# Reading a minibinder interface, mutation by mutation

The target, a VOC domain-containing protein: MSNCLHLAIPAGDLNLAKNFYCDVLGCKAGNREEGRWVDIDFWGNELTLHQSEEHLPTVRHDVDMGTVVVPHFGIHLPEREFQALKERIETAGIVYLDKPYRRFVGSVYEQETFFIEDPNGNVLEIKTMVNPKALFKVD

The starting minibinder, 69 residues long: MLSKEELIEKFLKKLEIYLEKYKNSPEYEDIKKQYEVMKVRGEKFSIGTIKYKMAQFERIIRRIEERLR

Structure prediction before any mutation:
Amino acid sequence: MSNCLHLAIPAGDLNLAKNFYCDVLGCKAGNREEGRWVDIDFWGNELTLHQSEEHLPTVRHDVDMGTVVVPHFGIHLPEREFQALKERIETAGIVYLDKPYRRFVGSVYEQETFFIEDPNGNVLEIKTMVNPKALFKVD
Amino acid sequence: MLSKEELIEKFLKKLEIYLEKYKNSPEYEDIKKQYEVMKVRGEKFSIGTIKYKMAQFERIIRRIEERLR
């Protein structure tokens, strides 16, 4: 049995949130309790969307290229899948929270990343590493 | 329940209002891009995508209005 990540988020209007994760991001839905929650197969991880009236508070935190919103969650994708998703988002005319940018250029950690919001303002980071073997590499 | 055409028309009218209202804001170009995309390619999007874009627009407007308060 392999481990997978589990995350639950306050998703606002559940149908609108489900449409984002399934129609925009291309994920598949799993089990549900009508009007309460739905599971999303988030690239093999268990993401549970809870219908809610609340949203998570956020702050901006300093990083090498400016700031990022926290909390956020996301996924590392292979280069080809990353570019395909980026194209879907851009073709749909969806506004990025933070537009795609490259980090650590010239190093083994070089990556491209962007940030988007779901309909309830939850922040997702989608990224790809030039060298996936560098994940968790310690210098 | 609104048809896709009615939903697009409703969204375009709202975008036109806020384009004029916030023509001097940093967000103006984002609003303008949404308007142009919806005008040219709106019918190619699913209803779910259109509803997402409407929700995103509401958050953008709310942020502008909170900043101006």
């Amino acid at each position: 049995m392999s481990n997978c990540l589990h995350l639950a988020i306050p998703a606002g209007d559940l149908n609108l949130a489900k449409n984002f994760y399934c129609d925009v991001l291309g994920c598949k839905a799993g089990n549900r309790e009508e009007g309460r929650w739905v599971d999303i197969d988030f690239w093999g991880n268990e993401l549970t969307l809870h219908q809610s009236e609340e949203h998570l508070p956020t702050v901006r935190h300093d990083v090498d290229m400016g700031t990022v919103v926290v909390p956020h969650f996301g996924i590392h994708l292979p280069e080809r899948e990353f570019q395909a998703l980026k194209e879907r988002i851009e073709t749909a005319g969806i506004v990025y929270l933070d537009k795609p940018y490259r980090r650590f250029v010239g190093s083994v950690y070089e990556q491209e990343t962007f940030f988007i919001e779901d309909p309830n303002g939850n922040v997702l980071e989608i990224k790809t590493m030039v060298n996936p073997k560098a994940l968790f590499k310690v210098d | 329940m609104l048809s896709k055409e009615e939903l697009i028309e409703k969204f375009l009218k709202k975008l036109e209002i806020y384009l004029e209202k916030y023509k001097n804001s940093p967000e103006y170009e984002d609003i303008k891009k949404q308007y142009e995309v919806m005008k040219v390619r709106g019918e190619k999007f699913s209803i779910g995508t259109i509803k997402y874009k409407m929700a995103q627009f509401e958050r953008i407007i709310r942020r502008i209005e909170e900043r101006l308060r």

The site combines hydrophobic side chains, exposed backbone from target T91 to V95, and the acidic target residue E117. From the binder's third helix, Y52 rests against target F20, I94, D118 and P119 and hydrogen-bonds to the E117 backbone. Binder K53 and Q56 hydrogen-bond to the backbones of target A92 and V95 respectively, while binder R59 and R63 form salt bridges with target E117. The binder's second helix and the following loop lie along target T91 to V95.

All structures and binding outcomes here are computational estimates, and none has been measured.

## Round 1

Q: Should we worry that Y to F at position 52, with R to F at position 59, might wreck binding?

A: Yes, predicted binding is far worse than for the starting design, and no reliable pose emerges. Phenylalanine lacks both the hydroxyl of binder Y52 and the charge of R59, so their polar links to target E117 are presumably lost.

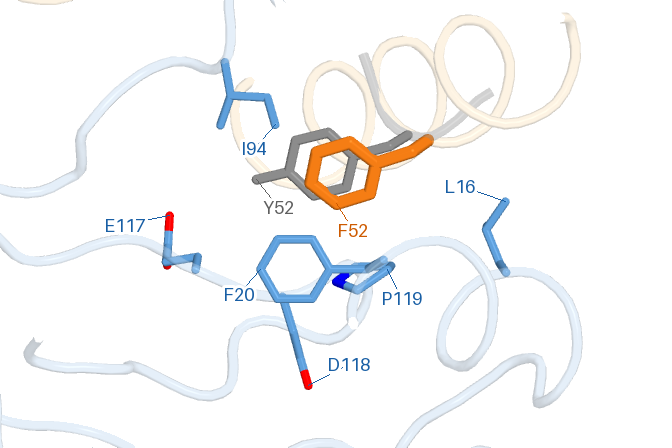
Y to F at position 52 near target F20, I94 and E117, with the old side chain gray, the new one orange and target residues blue. These views use one predicted model apiece and draw its polar contacts as dashes; the text goes by what most predictions agree on, which may be fewer bonds.

## Round 2

Q: Where do Q to R at position 56 and R to Y at position 59 belong: stronger binder, weaker binder or no change?

A: A much weaker binder is predicted, with no dependable placement. Binder Q56's hold on target V95 and R59's salt bridge to target E117 may both suffer.

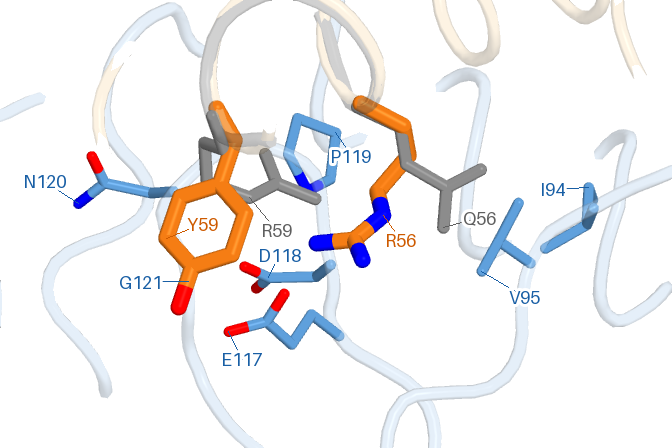
Q to R at position 56 and R to Y at position 59, laid onto the earlier pose near target V95 and E117.

## Round 3

Q: Is F to Y at position 45, with Y to E at position 52, affinity-enhancing, affinity-reducing or neutral?

A: Strongly affinity-reducing, by prediction, and the pose is unresolved. The binder loop residue that touched target A92 gains a hydroxyl, while a charged glutamate probably suits the greasy surface of target F20 and I94 poorly.

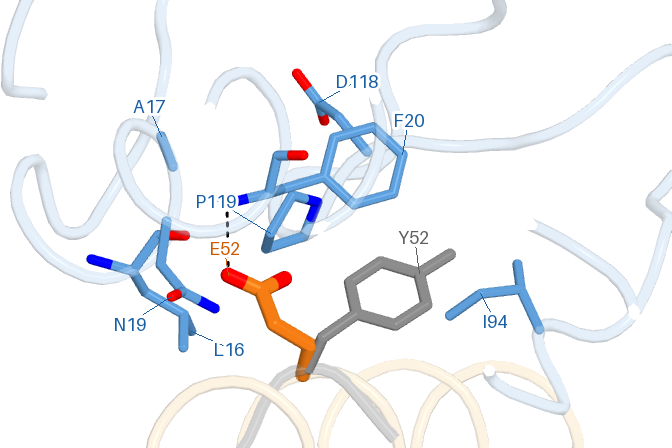
Y to E at position 52 beside target F20, I94 and P119.

## Round 4

Q: Might G to P at position 48 and Y to N at position 52 spoil binding?

A: Yes, binding is predicted to worsen, and no clear pose forms. Binder G48 only grazed target N19 and D23. Proline may strain the helix there, and asparagine cannot cover the surface that tyrosine did.

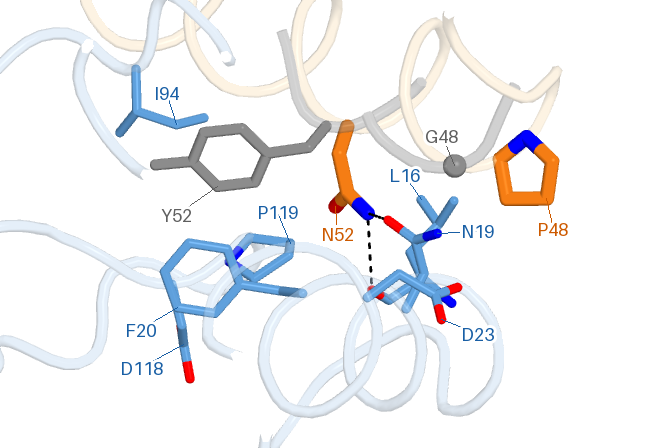
G to P at position 48 and Y to N at position 52 near target N19, F20 and D23.

## Round 5

Q: Stronger, weaker or unchanged: how would you sort S to Y at position 46 with K to W at position 53?

A: Far weaker in the prediction, with no trustworthy pose. Binder S46 skimmed target D23 and binder K53 bonded to the target A92 backbone, so large rings may crowd either spot.

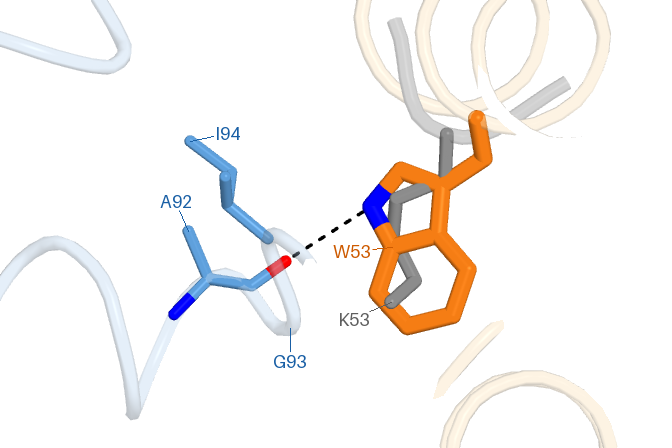
K to W at position 53 beside target A92, G93 and I94.

## Round 6

Q: Does K to I at position 51, with K to Y at position 53, enhance affinity, reduce it or leave it alone?

A: It reduces predicted affinity and leaves the placement uncertain. Binder K51 hardly reached target L16, making the loss of K53's backbone hydrogen bond a plausible, unproven cause.

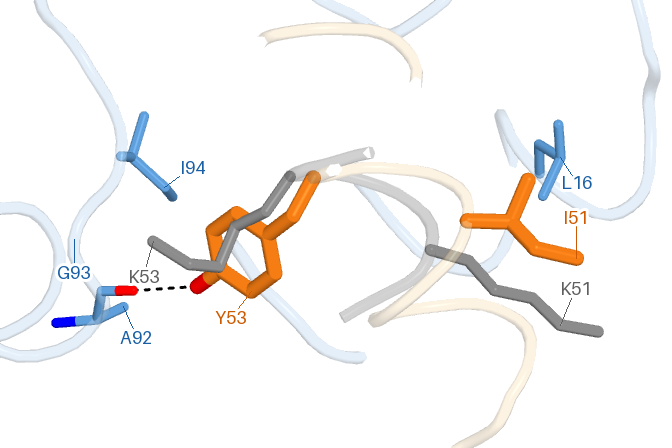
K to I at position 51 and K to Y at position 53 near target L16 and A92.

## Round 7

Q: Should we worry about V to T at position 37 with F to L at position 45?

A: No, predicted binding improves greatly, and this becomes the running best. Binder position 37 moves its contact from target G93 to A92, and L45 keeps the loop against that same alanine. Binder K53 now nestles against target A92 and I94. Perhaps the smaller leucine permits a closer fit, though neither mutation is tested alone.

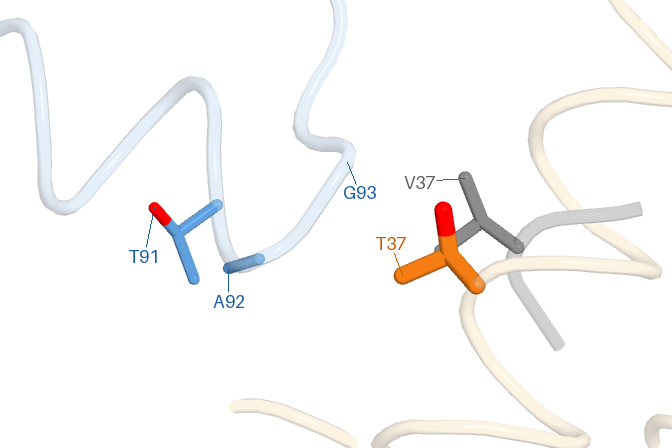
V to T at position 37 beside target T91, A92 and G93.

## Round 8

Q: Which bin takes G to Y at position 48 with K to Y at position 51: stronger, weaker or no change?

A: Much weaker than the running best, as modelled. Both rings reach target L16, which was only brushed before, but the pose shifts and the binder's second helix loses contacts with target T91, A92 and G93. The added bulk may lever it away.

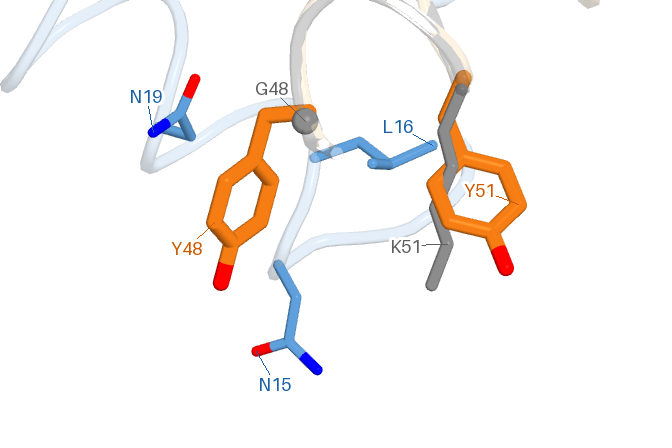
G to Y at position 48 and K to Y at position 51 near target L16 and N19, with the old binder laid onto the new pose.

## Round 9

Q: Would you classify T to R at position 49, with K to Q at position 53, as enhancing, reducing or neutral?

A: Sharply reducing, in computed affinity. Binder R49 gains a salt bridge to target D23. Binder Q53 keeps lysine's backbone hydrogen bonds but loses its packing against target A92 and I94, and binder T37 and L45 also leave A92. The new charge pair apparently cannot repay the lost fit.

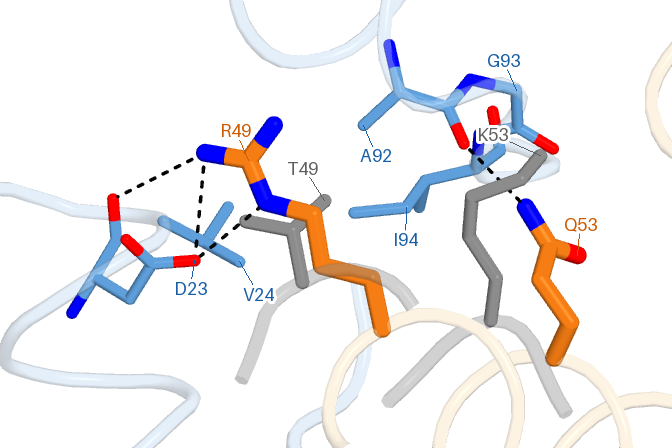
T to R at position 49 and K to Q at position 53 near target D23 and A92.

## Round 10

Q: Could L to R at position 45 and R to L at position 59 wreck binding?

A: Yes, binding is expected to be far worse, and no convincing pose appears. Binder R59 only grazes target E117 and P119 in the running best, so suspicion leans toward the charge replacing binder L45 against target A92.

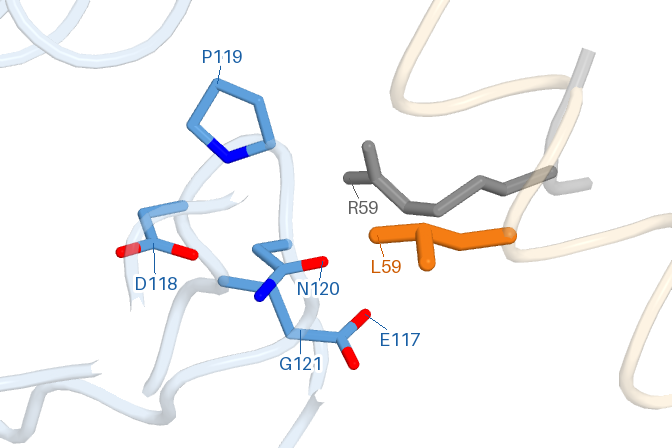
R to L at position 59 near target E117 and P119.

## Round 11

Q: Do L to Y at position 45 and Q to E at position 56 give a stronger binder, a weaker one or no change?

A: A far weaker one is predicted, without a settled pose. Tyrosine may be too bulky beside target A92, and glutamate cannot donate a hydrogen bond to the target V95 backbone as glutamine can.

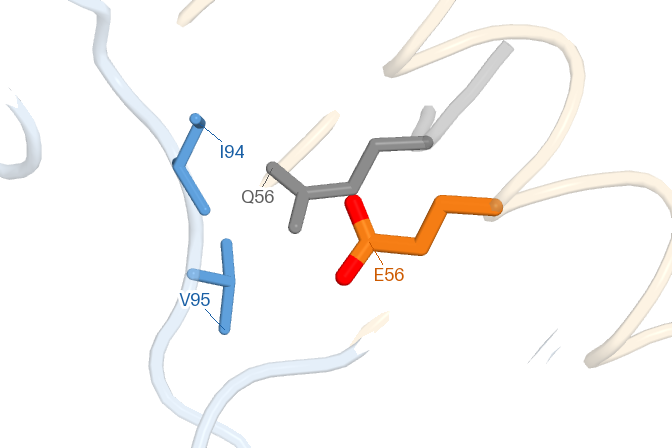
Q to E at position 56 beside target I94 and V95.

## Round 12

Q: Is T to Q at position 37, with R to Y at position 59, affinity-enhancing, affinity-reducing or neutral?

A: Heavily affinity-reducing, as computed. Binder Q37 gives up target A92 and merely skims E90 and G93. Binder Y59 scarcely meets target E117, and nearby binder R63 loses its salt bridge there. Either loss could contribute.

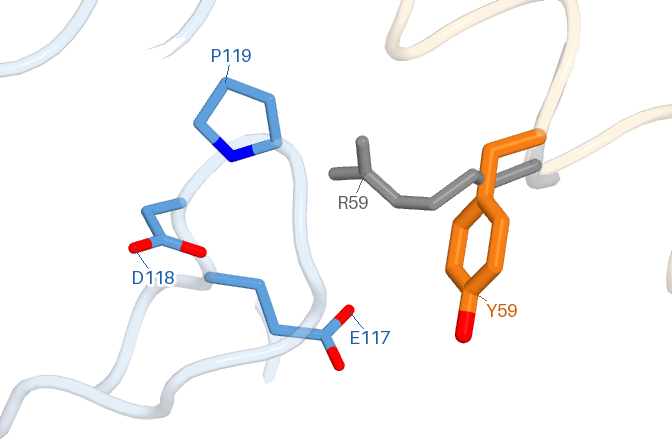
R to Y at position 59 near target E117, D118 and P119.

## Round 13

Q: Is there reason to fear Y to W at position 52 with R to K at position 63?

A: Yes, predicted binding falls steeply and the pose becomes uncertain. Tryptophan may not fit tyrosine's niche by target F20, V24 and I94, and the shorter lysine may reach target E117 less easily.

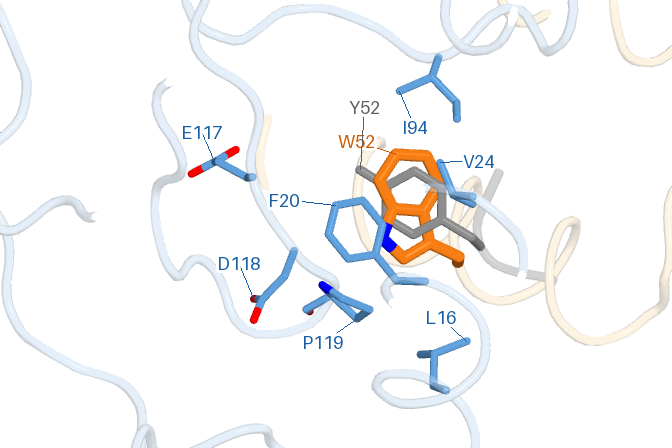
Y to W at position 52 among target F20, V24, I94 and P119.

## Round 14

Q: Stronger, weaker or unchanged: where do K to L at position 33 and T to V at position 49 go?

A: Stronger, by prediction, and this is the new running best. Binder L33 lies against target G93, where lysine had no lasting contact, and binder V49 settles against target D23, which threonine only brushed. Nonpolar packing seems to outweigh the loss of hydrogen bonds from binder Q34 and S46 and of binder T37's contact with target A92.

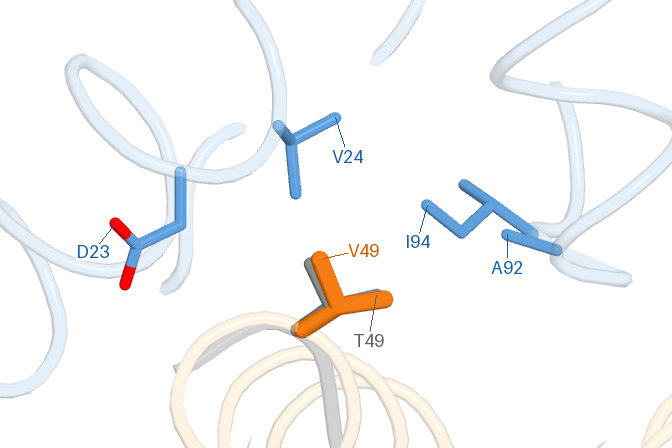
T to V at position 49 near target D23, V24, A92 and I94.

## Round 15

Q: Does D to K at position 30, with A to L at position 55, enhance affinity, reduce it or do neither?

A: It reduces modelled affinity. Binder position 30 still touches target V95, position 55 trades target L16 for P119, and binder S46 and R59 gain hydrogen bonds. These contacts do not explain the decline.

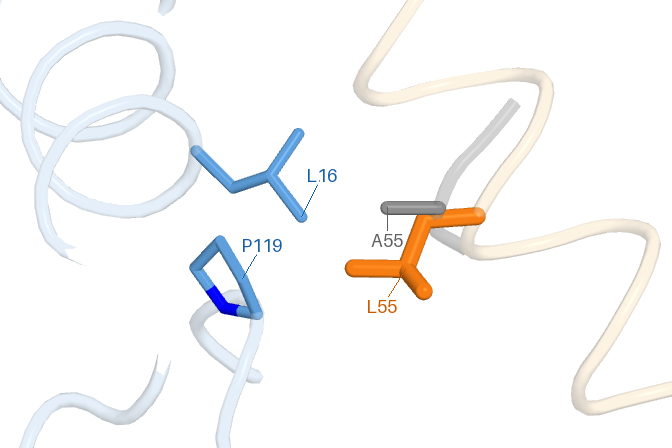
A to L at position 55 near target L16 and P119.

## Round 16

Q: Should K to R at position 53 and R to W at position 63 worry us?

A: Yes, binding is predicted to be much worse. Binder W63 forfeits the salt bridge to target E117, and binder R53 keeps the backbone hydrogen bond to target A92 but not G93. Binder D30 and L33 also lose contact, suggesting a wider disturbance.

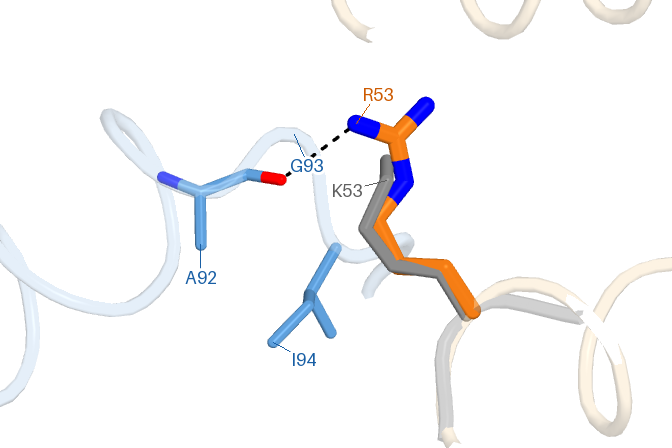
K to R at position 53 beside target A92, G93 and I94.

## Round 17

Q: How would you sort Y to F at position 52 with K to W at position 53: stronger, weaker or no change?

A: Far weaker in the prediction, with no credible pose. The mutations remove the hydroxyl and amine that probably tie the binder to the target backbone at E117, A92 and G93.

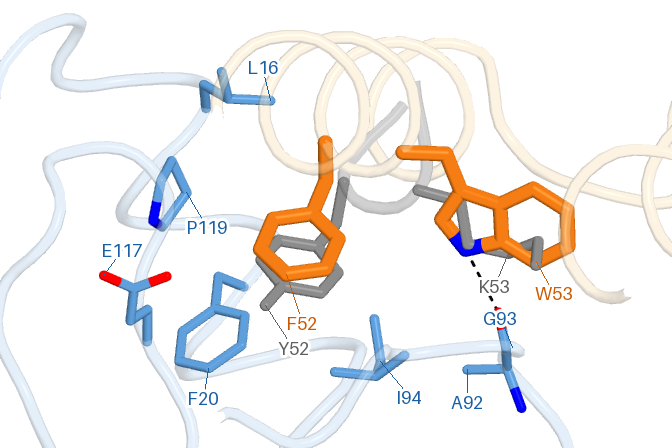
Y to F at position 52 and K to W at position 53 near target F20, A92 and E117.

## Round 18

Q: Is I to L at position 31, with L to K at position 33, enhancing, reducing or neutral?

A: Reducing, in predicted affinity. Binder position 31 makes no stable target contact either way, while K33 only grazes target E90 and G93. Although contacts appear elsewhere, losing leucine's fit against G93 is the likelier cause.

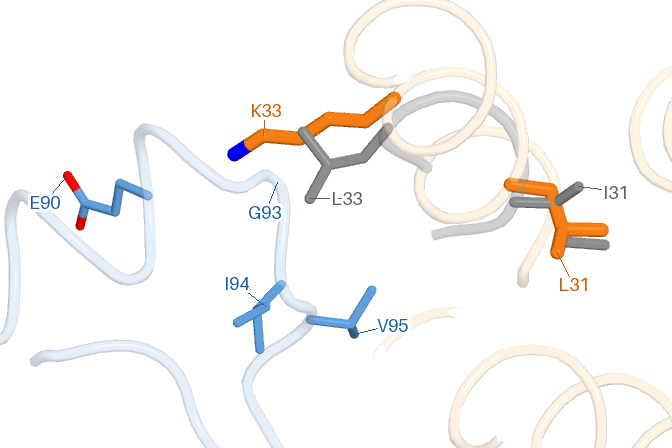
I to L at position 31 and L to K at position 33, with target E90 and G93.

## What the predictions favor

The best design overall comes from round 14: MLSKEELIEKFLKKLEIYLEKYKNSPEYEDIKLQYETMKVRGEKLSIGVIKYKMAQFERIIRRIEERLR

It carries K to L at position 33, V to T at position 37, F to L at position 45 and T to V at position 49. Its interface is confidently modelled, and its predicted binding is far better than the starting design's.

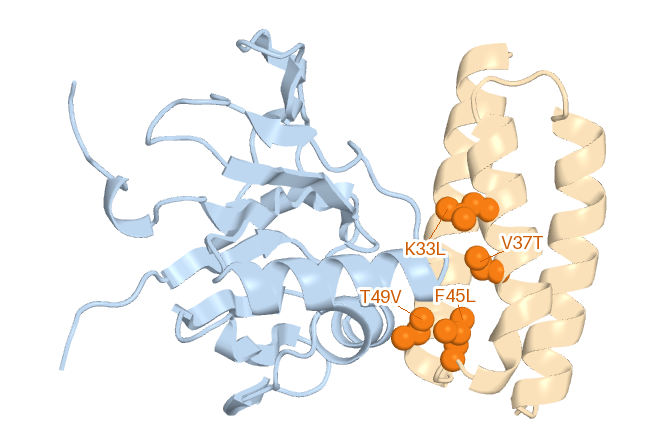
The final complex, with the target pale blue, the binder pale orange and side chains that differ from the start as orange spheres.

Because mutations came in pairs, preferences at single positions are inferences. The predictions favor a binder built around Y52, whose ring covers target F20, V24 and I94 while the residue hydrogen-bonds to the E117 backbone. They favor binder K53 and Q56 for bonding to the target backbone at A92, G93 and V95, and binder R59 and R63 facing the charge of target E117.

Around that core, they favor modest, uncharged side chains: binder L33, T37, L45 and V49. They argue against replacing binder Y52 or K53, even conservatively, against giving up the arginines at 59 and 63, and against large rings or long charged side chains at positions 45, 48 and 49.